Engineer: Which surface of the target does the binder cover? The target is the cell division protein ZapA from Natranaerobius, and the binder is an antibody Fv.

Target sequence: MGVKGVARLRSDRRHRIEVNIFGEEYTLKSSSNPEHMKKVASVVDETMNKIAESKPRISLHQIAVLAALNLADEYLKLEDEHTDLLEMLDEKGETDKGDN

Starting design: VH: DVQLQESGPSLVKPSQTLSLTCSVTGDYIGYGAWSWIRKFPGNRLEYMGYVNQSGSAYYNPSLKSRISITRDTSKNQYYLDLNSVTTEDTATYYCANYIGSYWGQGTLVTVSA VL: DIVLTQSPATLSVTPGNSVSLSCRASQSVDRGLHWYQQKSHESPRLLIKYRNRRASGIPSRFRGRGRGTRFRLSINSVETEDFGMYFCQQNWDKPFTFGGGTKLEIK

This is the structural model for those sequences.
């Protein structure tokens, strides 16, 4: 499996962080907070667990690709919602604490 | 339908090696990771370790390198070996997939002179 | 090692009533807290994965919540088949650990 190993992230100062994802160990180098990177890995693990529960007899590679697709889908949905919210705030231009 | 079943001796003498087999049907053990968990008298559960998809194993440090978890994908089986057992290793032993959605029925192993 | 402390140790309930079981972690496990049920002479059964996701086939009367160090499992309108042991388990840090269990019994 080719994903087990040192991953290089763009960074001025890097931390060496060991994470476990779906039973596989990875060593990451990242400028991000180590606790944050552990949470990122945990989200990936959670997504992979959900997929594996519904789909026996698929490989780790297939589970990982499906997990990436699920996360990308959630990202795009949140990006759209964020854009919509920003447009709403620009249109209103002020805080409204009184219910209408 | 995924099924796991433990097999092996129910009685082991102190200082011997406890060896168990988990037979899996309905899934391929070459995919994913596969675990051993034991339950002591008094309802205490211990996560013993797993063998992952790459064939590497993780072991609970409490087992002090007495433990080995291996697999044979051609037989769709994986194995637990626990060396130098004592009466404190008396427990019900379970095999389970890594995510915990499928469990064997468990096998009671008694360590007694 | 992360210690998971479950309370109460025993919970007596009349079927039809609702209960809540507690699991406290000695340090944060973020979302990495899971719940298992084990009835007499049976294997553990996964109920809840990652604090609040019901496993396949688990009835909606089982609900989990929490994050960090404090977690709860709720069972609304307890049914007779629900009696048995309940364990929490964490996979945030190795070694993975279980709580000591809560026994749910008929009152």
């Amino acid at each position: 499996m080719g994903v087990k190993g040192v991953a290089r992230l763009r960074s001025d100062r890097r931390h060496r962080i060991e994470v476990n994802i779906f039973g596989e160990e990875y060593t990451l180098k990242s400028s991000s907070n180590p606790e944050h990177m552990k949470k990122v890995a945990s989200v990936v693990d959670e997504t992979m667990n959900k997929i594996a529960e519904s789909k026996p007899r698929i490989s780790l590679h297939q589970i990982a690709v499906l997990a990436a697709l699920n996360l990308a889908d959630e990202y795009l949905k949140l990006e759209d919602e964020h854009t919509d919210l920003l447009e709403m705030l620009d249109e209103k231009g002020e805080t409204d604490k009184g219910d209408n | 339908d995924v099924q796991l079943q433990e097999s092996g001796p129910s009685l082991v003498k102190p200082s011997q090696t406890l060896s168990l087999t988990c037979s899996v049907t309905g899934d391929y053990i070459g995919y994913g990771a596969w675990s051993w968990i034991r339950k002591f008298p008094g309802n205490r559960l211990e996560y013993m370790g797993y063998v992952n998809q790459s064939g590497s194993a993780y072991y609970n440090p409490s087992l002090k390198s007495r433990i080995s978890i291996t697999r044979d994908t051609s037989k769709n089986q994986y194995y637990l070996d626990l060396n130098s057992v004592t009466t404190e290793d008396t427990a019900t032993y379970y095999c389970a997939n890594y995510i915990g959605s499928y469990w064997g029925q468990g096998t009671l192993v008694t360590v007694s002179a | 090692d992360i210690v998971l402390t479950q309370s109460p140790a025993t919970l007596s309930v009349t079927p039809g009533n609702s209960v809540s079981l507690s699991c406290r972690a000695s340090q944060s496990v973020d979302r990495g807290l899971h719940w298992y049920q084990q009835k007499s002479h049976e294997s553990p059964r996964l109920l809840i994965k990652y604090r609040n996701r019901r496993a396949s086939g688990i009835p909606s009367r089982f609900r989990g919540r929490g994050r960090g160090t404090r977690f709860r499992l709720s069972i609304n309108s307890v049914e007779t088949e629900d009696f048995g042991m309940y364990f929490c388990q964490q996979n945030w840090d190795k070694p993975f650990t279980f709580g000591g269990g809560t026994k749910l019994e008929i009152k």

Analyst: It covers a helical face rich in charged residues, a neighboring pair of strands with a turn at Phe22 and Gly23, and a loop from Lys55 to Ser59. All structures and binding effects here are computed, not measured. HC and LC mark the binder's heavy and light chains, each numbered sequentially, and residues without a chain label are the target's.

Engineer: The starting design is our reference. What does HC G32R+A33P do?

Analyst: It is predicted to bind more tightly and becomes the reference. HC Gly32 and HC Ala33, in CDR-H1, only graze Phe22. Both replacements rest against that ring, and HC Arg32 also hydrogen-bonds to the backbone of Ala52, Lys55, Pro56 and Ile58. Arginine's reach and hydrogen-bond donors plausibly suit this loop, though the proline may contribute too.

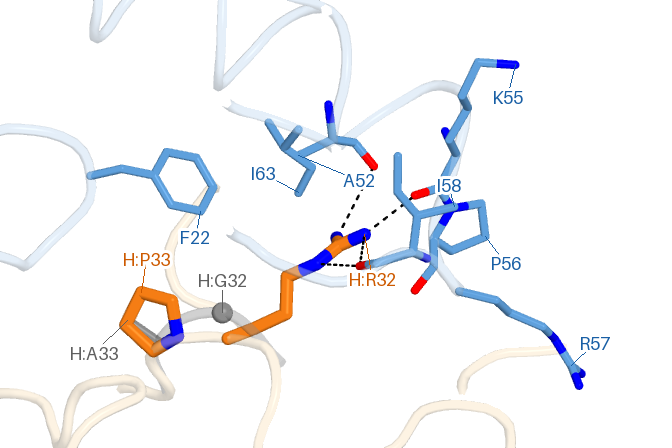
HC G32R+A33P near Phe22, Ala52, Lys55 to Ile58 and Ile63, with old side chains gray, new ones orange and target residues blue. These views use one predicted model apiece and draw its polar contacts as dashes; the text follows the consensus of the predictions, so the two can differ.

Engineer: What about HC N52D+S54Q with LC D93T?

Analyst: This design is inferior by the score. In CDR-H2, HC Asn52 hydrogen-bonds to the Gly23 backbone, whereas aspartate loses that bond and puts a negative charge beside Glu24. HC Gln54 hardly reaches Glu24, and LC Thr93 reduces a salt bridge with Lys38 to a hydrogen bond. Any of these could hurt.

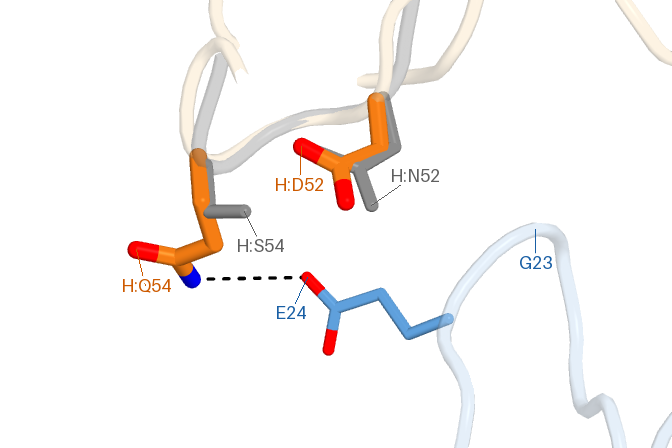
HC N52D+S54Q beside Gly23 and Glu24.

Engineer: And HC Y98R with LC S56R?

Analyst: The pair is predicted to impair binding. HC Tyr98, in CDR-H3, lies against Phe22 and Gly23 and hydrogen-bonds to Asn20 and the Gly23 backbone. Arginine gains a salt bridge with Asp45 but keeps only the Gly23 packing, probably a poor trade. LC Arg56 also loses the serine's backbone bond to Glu53.

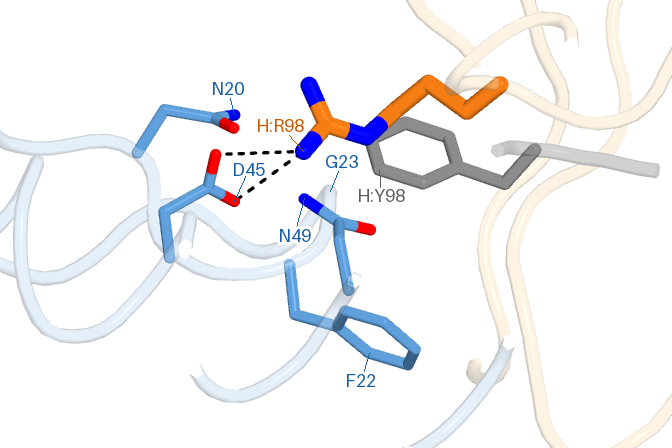
HC Y98R among Asn20, Phe22, Gly23, Asp45 and Asn49.

Engineer: How does LC Y50F+S56R compare?

Analyst: It is about level by the score, so the reference stays. Phenylalanine drops the CDR-L2 tyrosine's hydrogen bond to Asp45 but still lies against Glu46 and Asn49, while LC Arg56 bonds with Glu53. The hydroxyl seems dispensable, unless gains such as a salt bridge from LC Arg31 to Glu46 mask its loss.

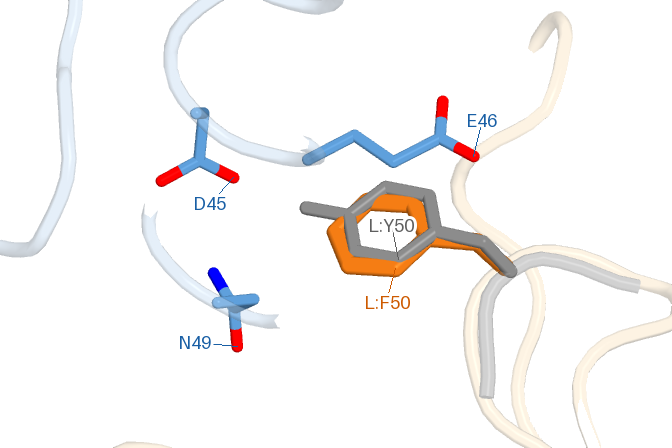
LC Y50F beside Asp45, Glu46 and Asn49.

Engineer: What comes of HC Y31N with LC R53Q+K94R?

Analyst: Binding is predicted to improve, and all three carry forward. HC Tyr31 leans on Ser59, while the smaller asparagine also hydrogen-bonds to the backbone of Arg57 and Ile58. LC Arg94, in CDR-L3, keeps the lysine's salt bridge with Glu25 and adds packing there. LC Gln53 exchanges a salt bridge with Glu53 for a hydrogen bond to Glu46. The credit cannot be divided.

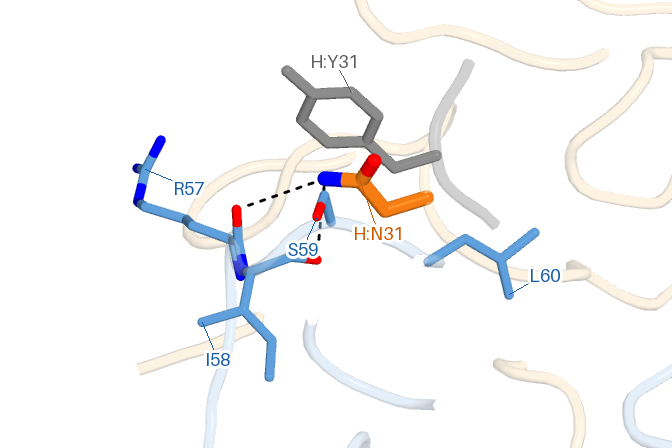
HC Y31N along Arg57, Ile58, Ser59 and Leu60.

Engineer: What about LC R51A+N91H?

Analyst: Predicted binding is essentially unchanged, and neither is kept. LC position 51 has no lasting target contact with either residue, and histidine loses only a faint contact between LC Asn91 and Asp45.

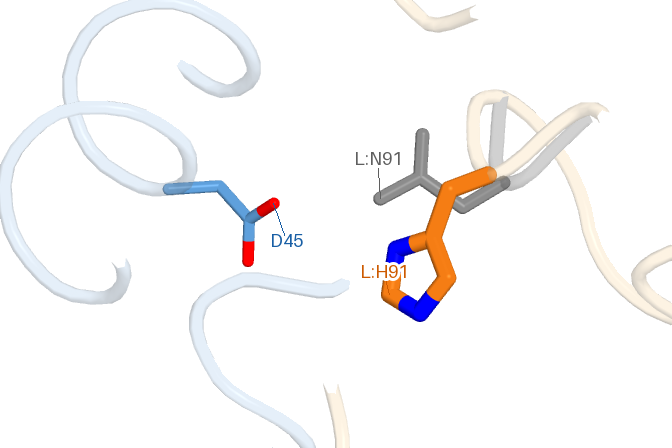
LC N91H near Asp45.

Engineer: Take HC N52S with LC R94I.

Analyst: That design is predicted to bind more weakly. HC Ser52 hydrogen-bonds to Glu24 but gives up the asparagine's bond to Gly23. Uncharged LC Ile94 cannot form the Glu25 salt bridge and only brushes Asn20. New backbone bonds elsewhere apparently do not compensate.

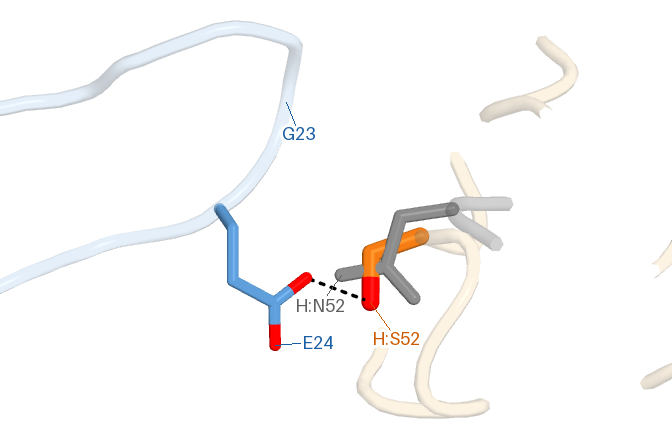
HC N52S beside Gly23 and Glu24.

Engineer: How does HC Y28F with LC Y50L+R94Y fare?

Analyst: It is far inferior by the score. LC Leu50 still touches Glu46 but lacks the tyrosine's hydrogen bonds to Asp45 and Asn49. LC Tyr94 loses the arginine's hold on Asn20 and Glu25, and HC Tyr98 slips from Phe22. HC position 28 makes no stable contact either way, so the light-chain substitutions are the likelier causes.

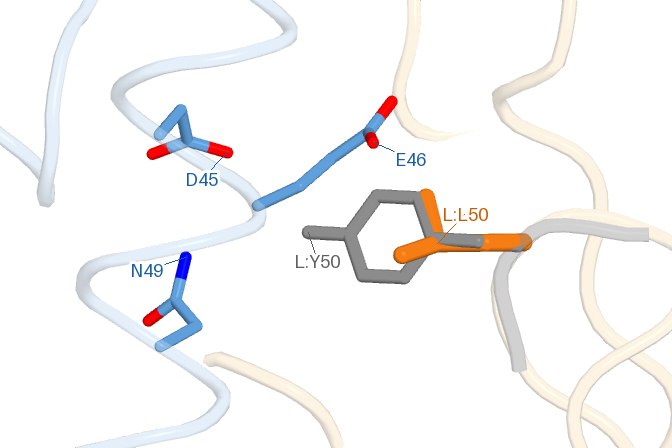
LC Y50L beside Asp45, Glu46 and Asn49.

Engineer: And HC N52T with LC D93A?

Analyst: Weaker binding is predicted. Like serine, HC Thr52 bonds to Glu24 instead of the Gly23 backbone. LC Ala93 removes the carboxylate that pairs with Lys38, so either loss could be responsible.

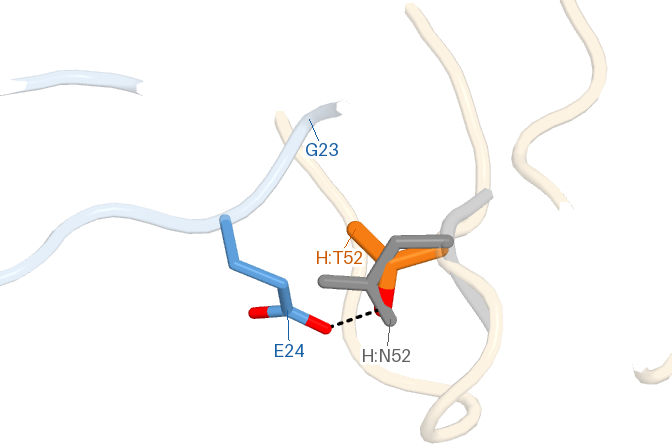
HC N52T beside Gly23 and Glu24.

Engineer: What happens with HC G26R+Y98W+Y102F?

Analyst: These substitutions are predicted to impair binding. HC Trp98 still covers Phe22 and Gly23 and bonds to Asn49, but the tyrosine's hydrogen bonds to Asn20 and Gly23 disappear. A larger ring seems no substitute for them. HC positions 26 and 102 have at most marginal contacts, before and after.

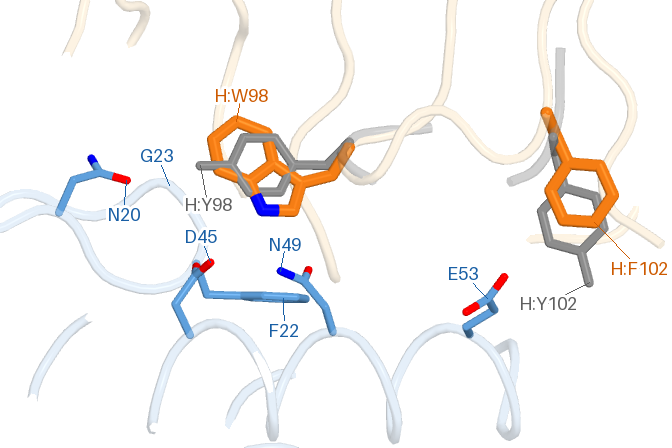
HC Y98W+Y102F with Asn20, Phe22, Gly23, Asp45, Asn49 and Glu53.

Engineer: What about LC R31M+R94N?

Analyst: The design is predicted to bind much more weakly. LC Arg31, in CDR-L1, forms a salt bridge with Glu46, as LC Arg94 does with Glu25. Their neutral replacements only skim the surface, suggesting that charge pairing matters at one or both sites.

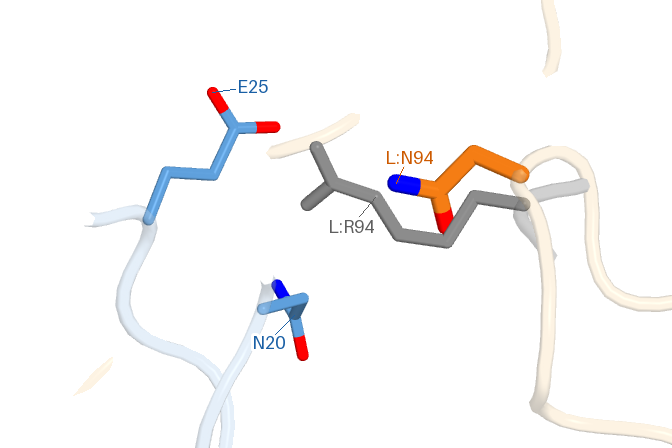
LC R94N near Asn20 and Glu25.

Engineer: How about HC N52E+S54R with LC R94H?

Analyst: By the score it is inferior, and the binder is modelled in a different pose. HC positions 52 and 54 lose their hold on Gly23 and Glu24, while LC His94 sits against Arg57 instead of Asn20 and Glu25. Repulsion between HC Glu52 and Glu24 may contribute, but the shift obscures individual effects.

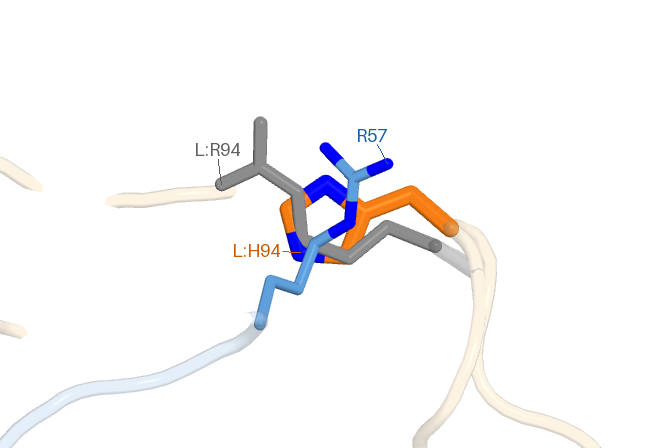
LC R94H near Arg57, with the old binder laid onto the new pose.

Engineer: What does HC S54R+I99T with LC Q53G give?

Analyst: It roughly ties with the reference by the score and is not adopted. HC Arg54 turns the serine's hydrogen bond with Glu24 into a salt bridge, and HC Thr99 touches Asn49 as isoleucine does. LC Gly53 loses the bond to Glu46. The effects may be small or may cancel.

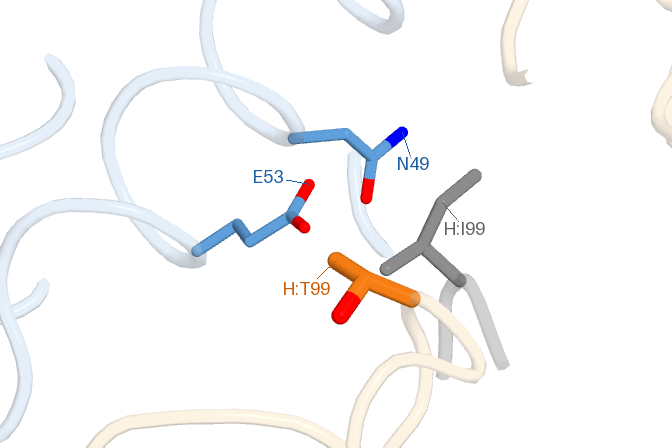
HC I99T beside Asn49 and Glu53.

Engineer: And HC N31Y+R32G with LC R94K?

Analyst: This return to starting residues is predicted to impair binding greatly. HC Tyr31 lies along the loop without the asparagine's backbone bonds, and HC Gly32 gives up the arginine's grip on Phe22, Ala52 and Ile58. LC Lys94 keeps the Glu25 salt bridge, so the CDR-H1 losses probably dominate, although the bridge from LC Arg31 to Glu46 also disappears.

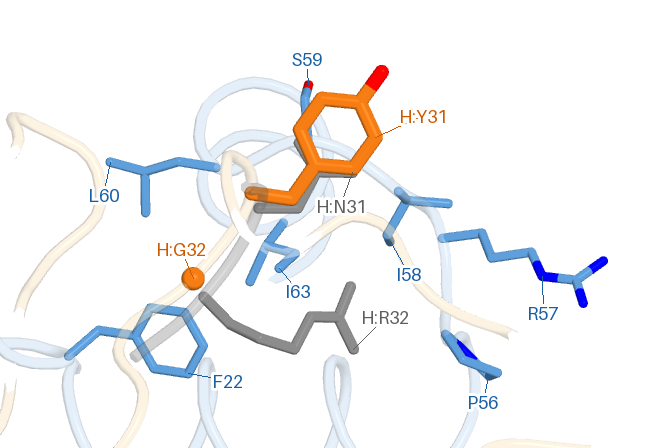
HC N31Y+R32G with Phe22, Pro56 to Leu60 and Ile63.

Engineer: What is the result for HC S54L+Y98F?

Analyst: It is inferior by the score. HC Phe98 stays against Phe22 and Gly23 but, lacking a hydroxyl, loses the bonds to Asn20 and Gly23. HC Leu54 touches Glu24 without hydrogen-bonding to it. Nonpolar contact alone seems insufficient around this turn.

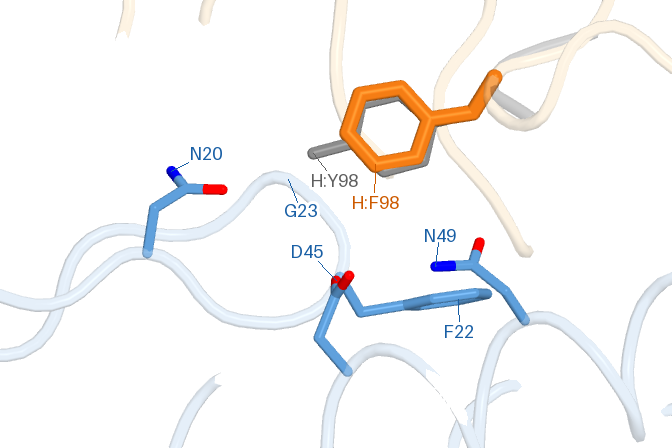
HC Y98F among Asn20, Phe22, Gly23, Asp45 and Asn49.

Engineer: How does HC D27E+Y50L do?

Analyst: It is predicted to bind more weakly. HC Asp27 rests against Pro56 and bonds to the Arg57 backbone, whereas the longer glutamate only grazes Pro56. HC Leu50 keeps the tyrosine's Gly23 contact but cannot bond to Asn20. HC Asn31 also loses its backbone bonds, so the cost may be shared.

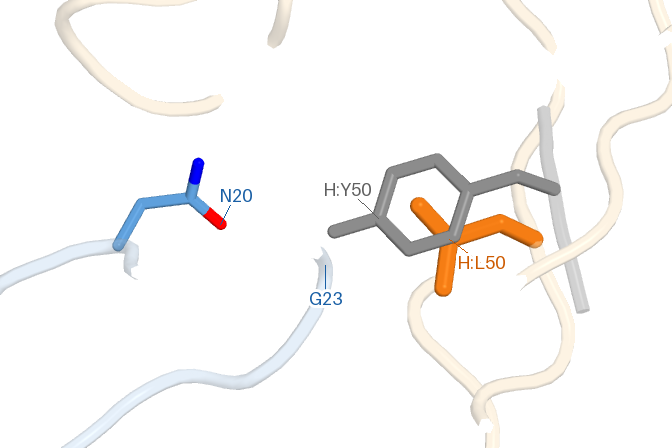
HC Y50L beside Asn20 and Gly23.

Engineer: And HC Q53A with LC G32V+N91H?

Analyst: This design is superior by the score and becomes the reference. HC Ala53 gives up the glutamine's bond to the Phe22 backbone and most of its contact with Glu24 and Leu60. LC Val32 brushes Ser42, which glycine does not, and LC His91 makes no lasting contact. The substituted residues' contacts do not explain the gain, though new bonds from HC Tyr50 to Gly23 and HC Ser56 to Glu24 may help.

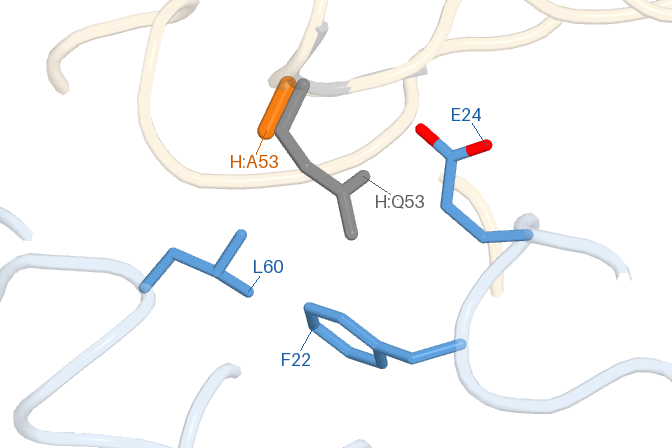
HC Q53A near Phe22, Glu24 and Leu60.

Engineer: Which design is best overall?

Analyst: That last one, which is far superior to the start by the score and has a confidently predicted interface. It carries HC Y31N+G32R+A33P+Q53A and LC G32V+R53Q+N91H+K94R.

Final design: VH: DVQLQESGPSLVKPSQTLSLTCSVTGDYIGNRPWSWIRKFPGNRLEYMGYVNASGSAYYNPSLKSRISITRDTSKNQYYLDLNSVTTEDTATYYCANYIGSYWGQGTLVTVSA VL: DIVLTQSPATLSVTPGNSVSLSCRASQSVDRVLHWYQQKSHESPRLLIKYRNQRASGIPSRFRGRGRGTRFRLSINSVETEDFGMYFCQQHWDRPFTFGGGTKLEIK

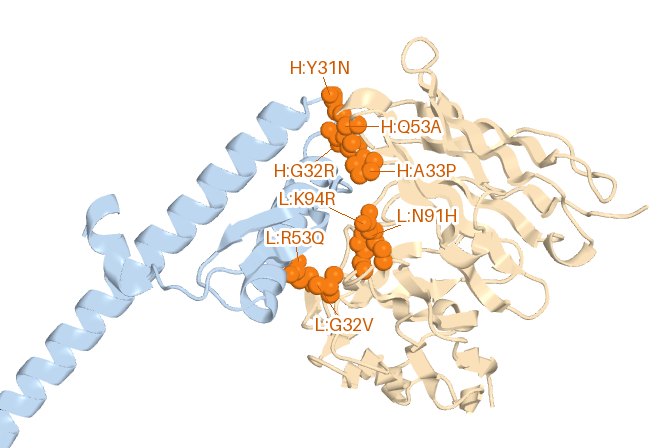
The whole final complex, with the target pale blue, the binder pale orange and side chains that differ from the start as orange spheres.

Engineer: So what does this target want from a binder?

Analyst: The predictions favor hydrogen bonds to its exposed backbone, supported by packing. Along the loop, that means short polar HC Asp27 and HC Asn31, with long HC Arg32 reaching Ala52 and Ile58 and joining HC Pro33 against Phe22. Around Asn20 and Gly23, they favor tyrosines at HC 50 and 98, which supply both a ring and a hydroxyl, and asparagine at HC 52. Glu24 suits a hydrogen-bond donor at HC 54.

They also favor complementary charges: LC Arg94 for Glu25, LC Arg31 for Glu46 and LC Asp93 for Lys38. An aromatic ring at LC 50 appears to suit the helix, where LC Trp92 also packs, though that tryptophan is never varied.

They disfavor acidic residues at HC 52 beside Glu24, glycine at HC 32, replacing either of those heavy-chain tyrosines and neutralizing the salt bridges. Because every design combines substitutions, each preference for a single position remains an inference.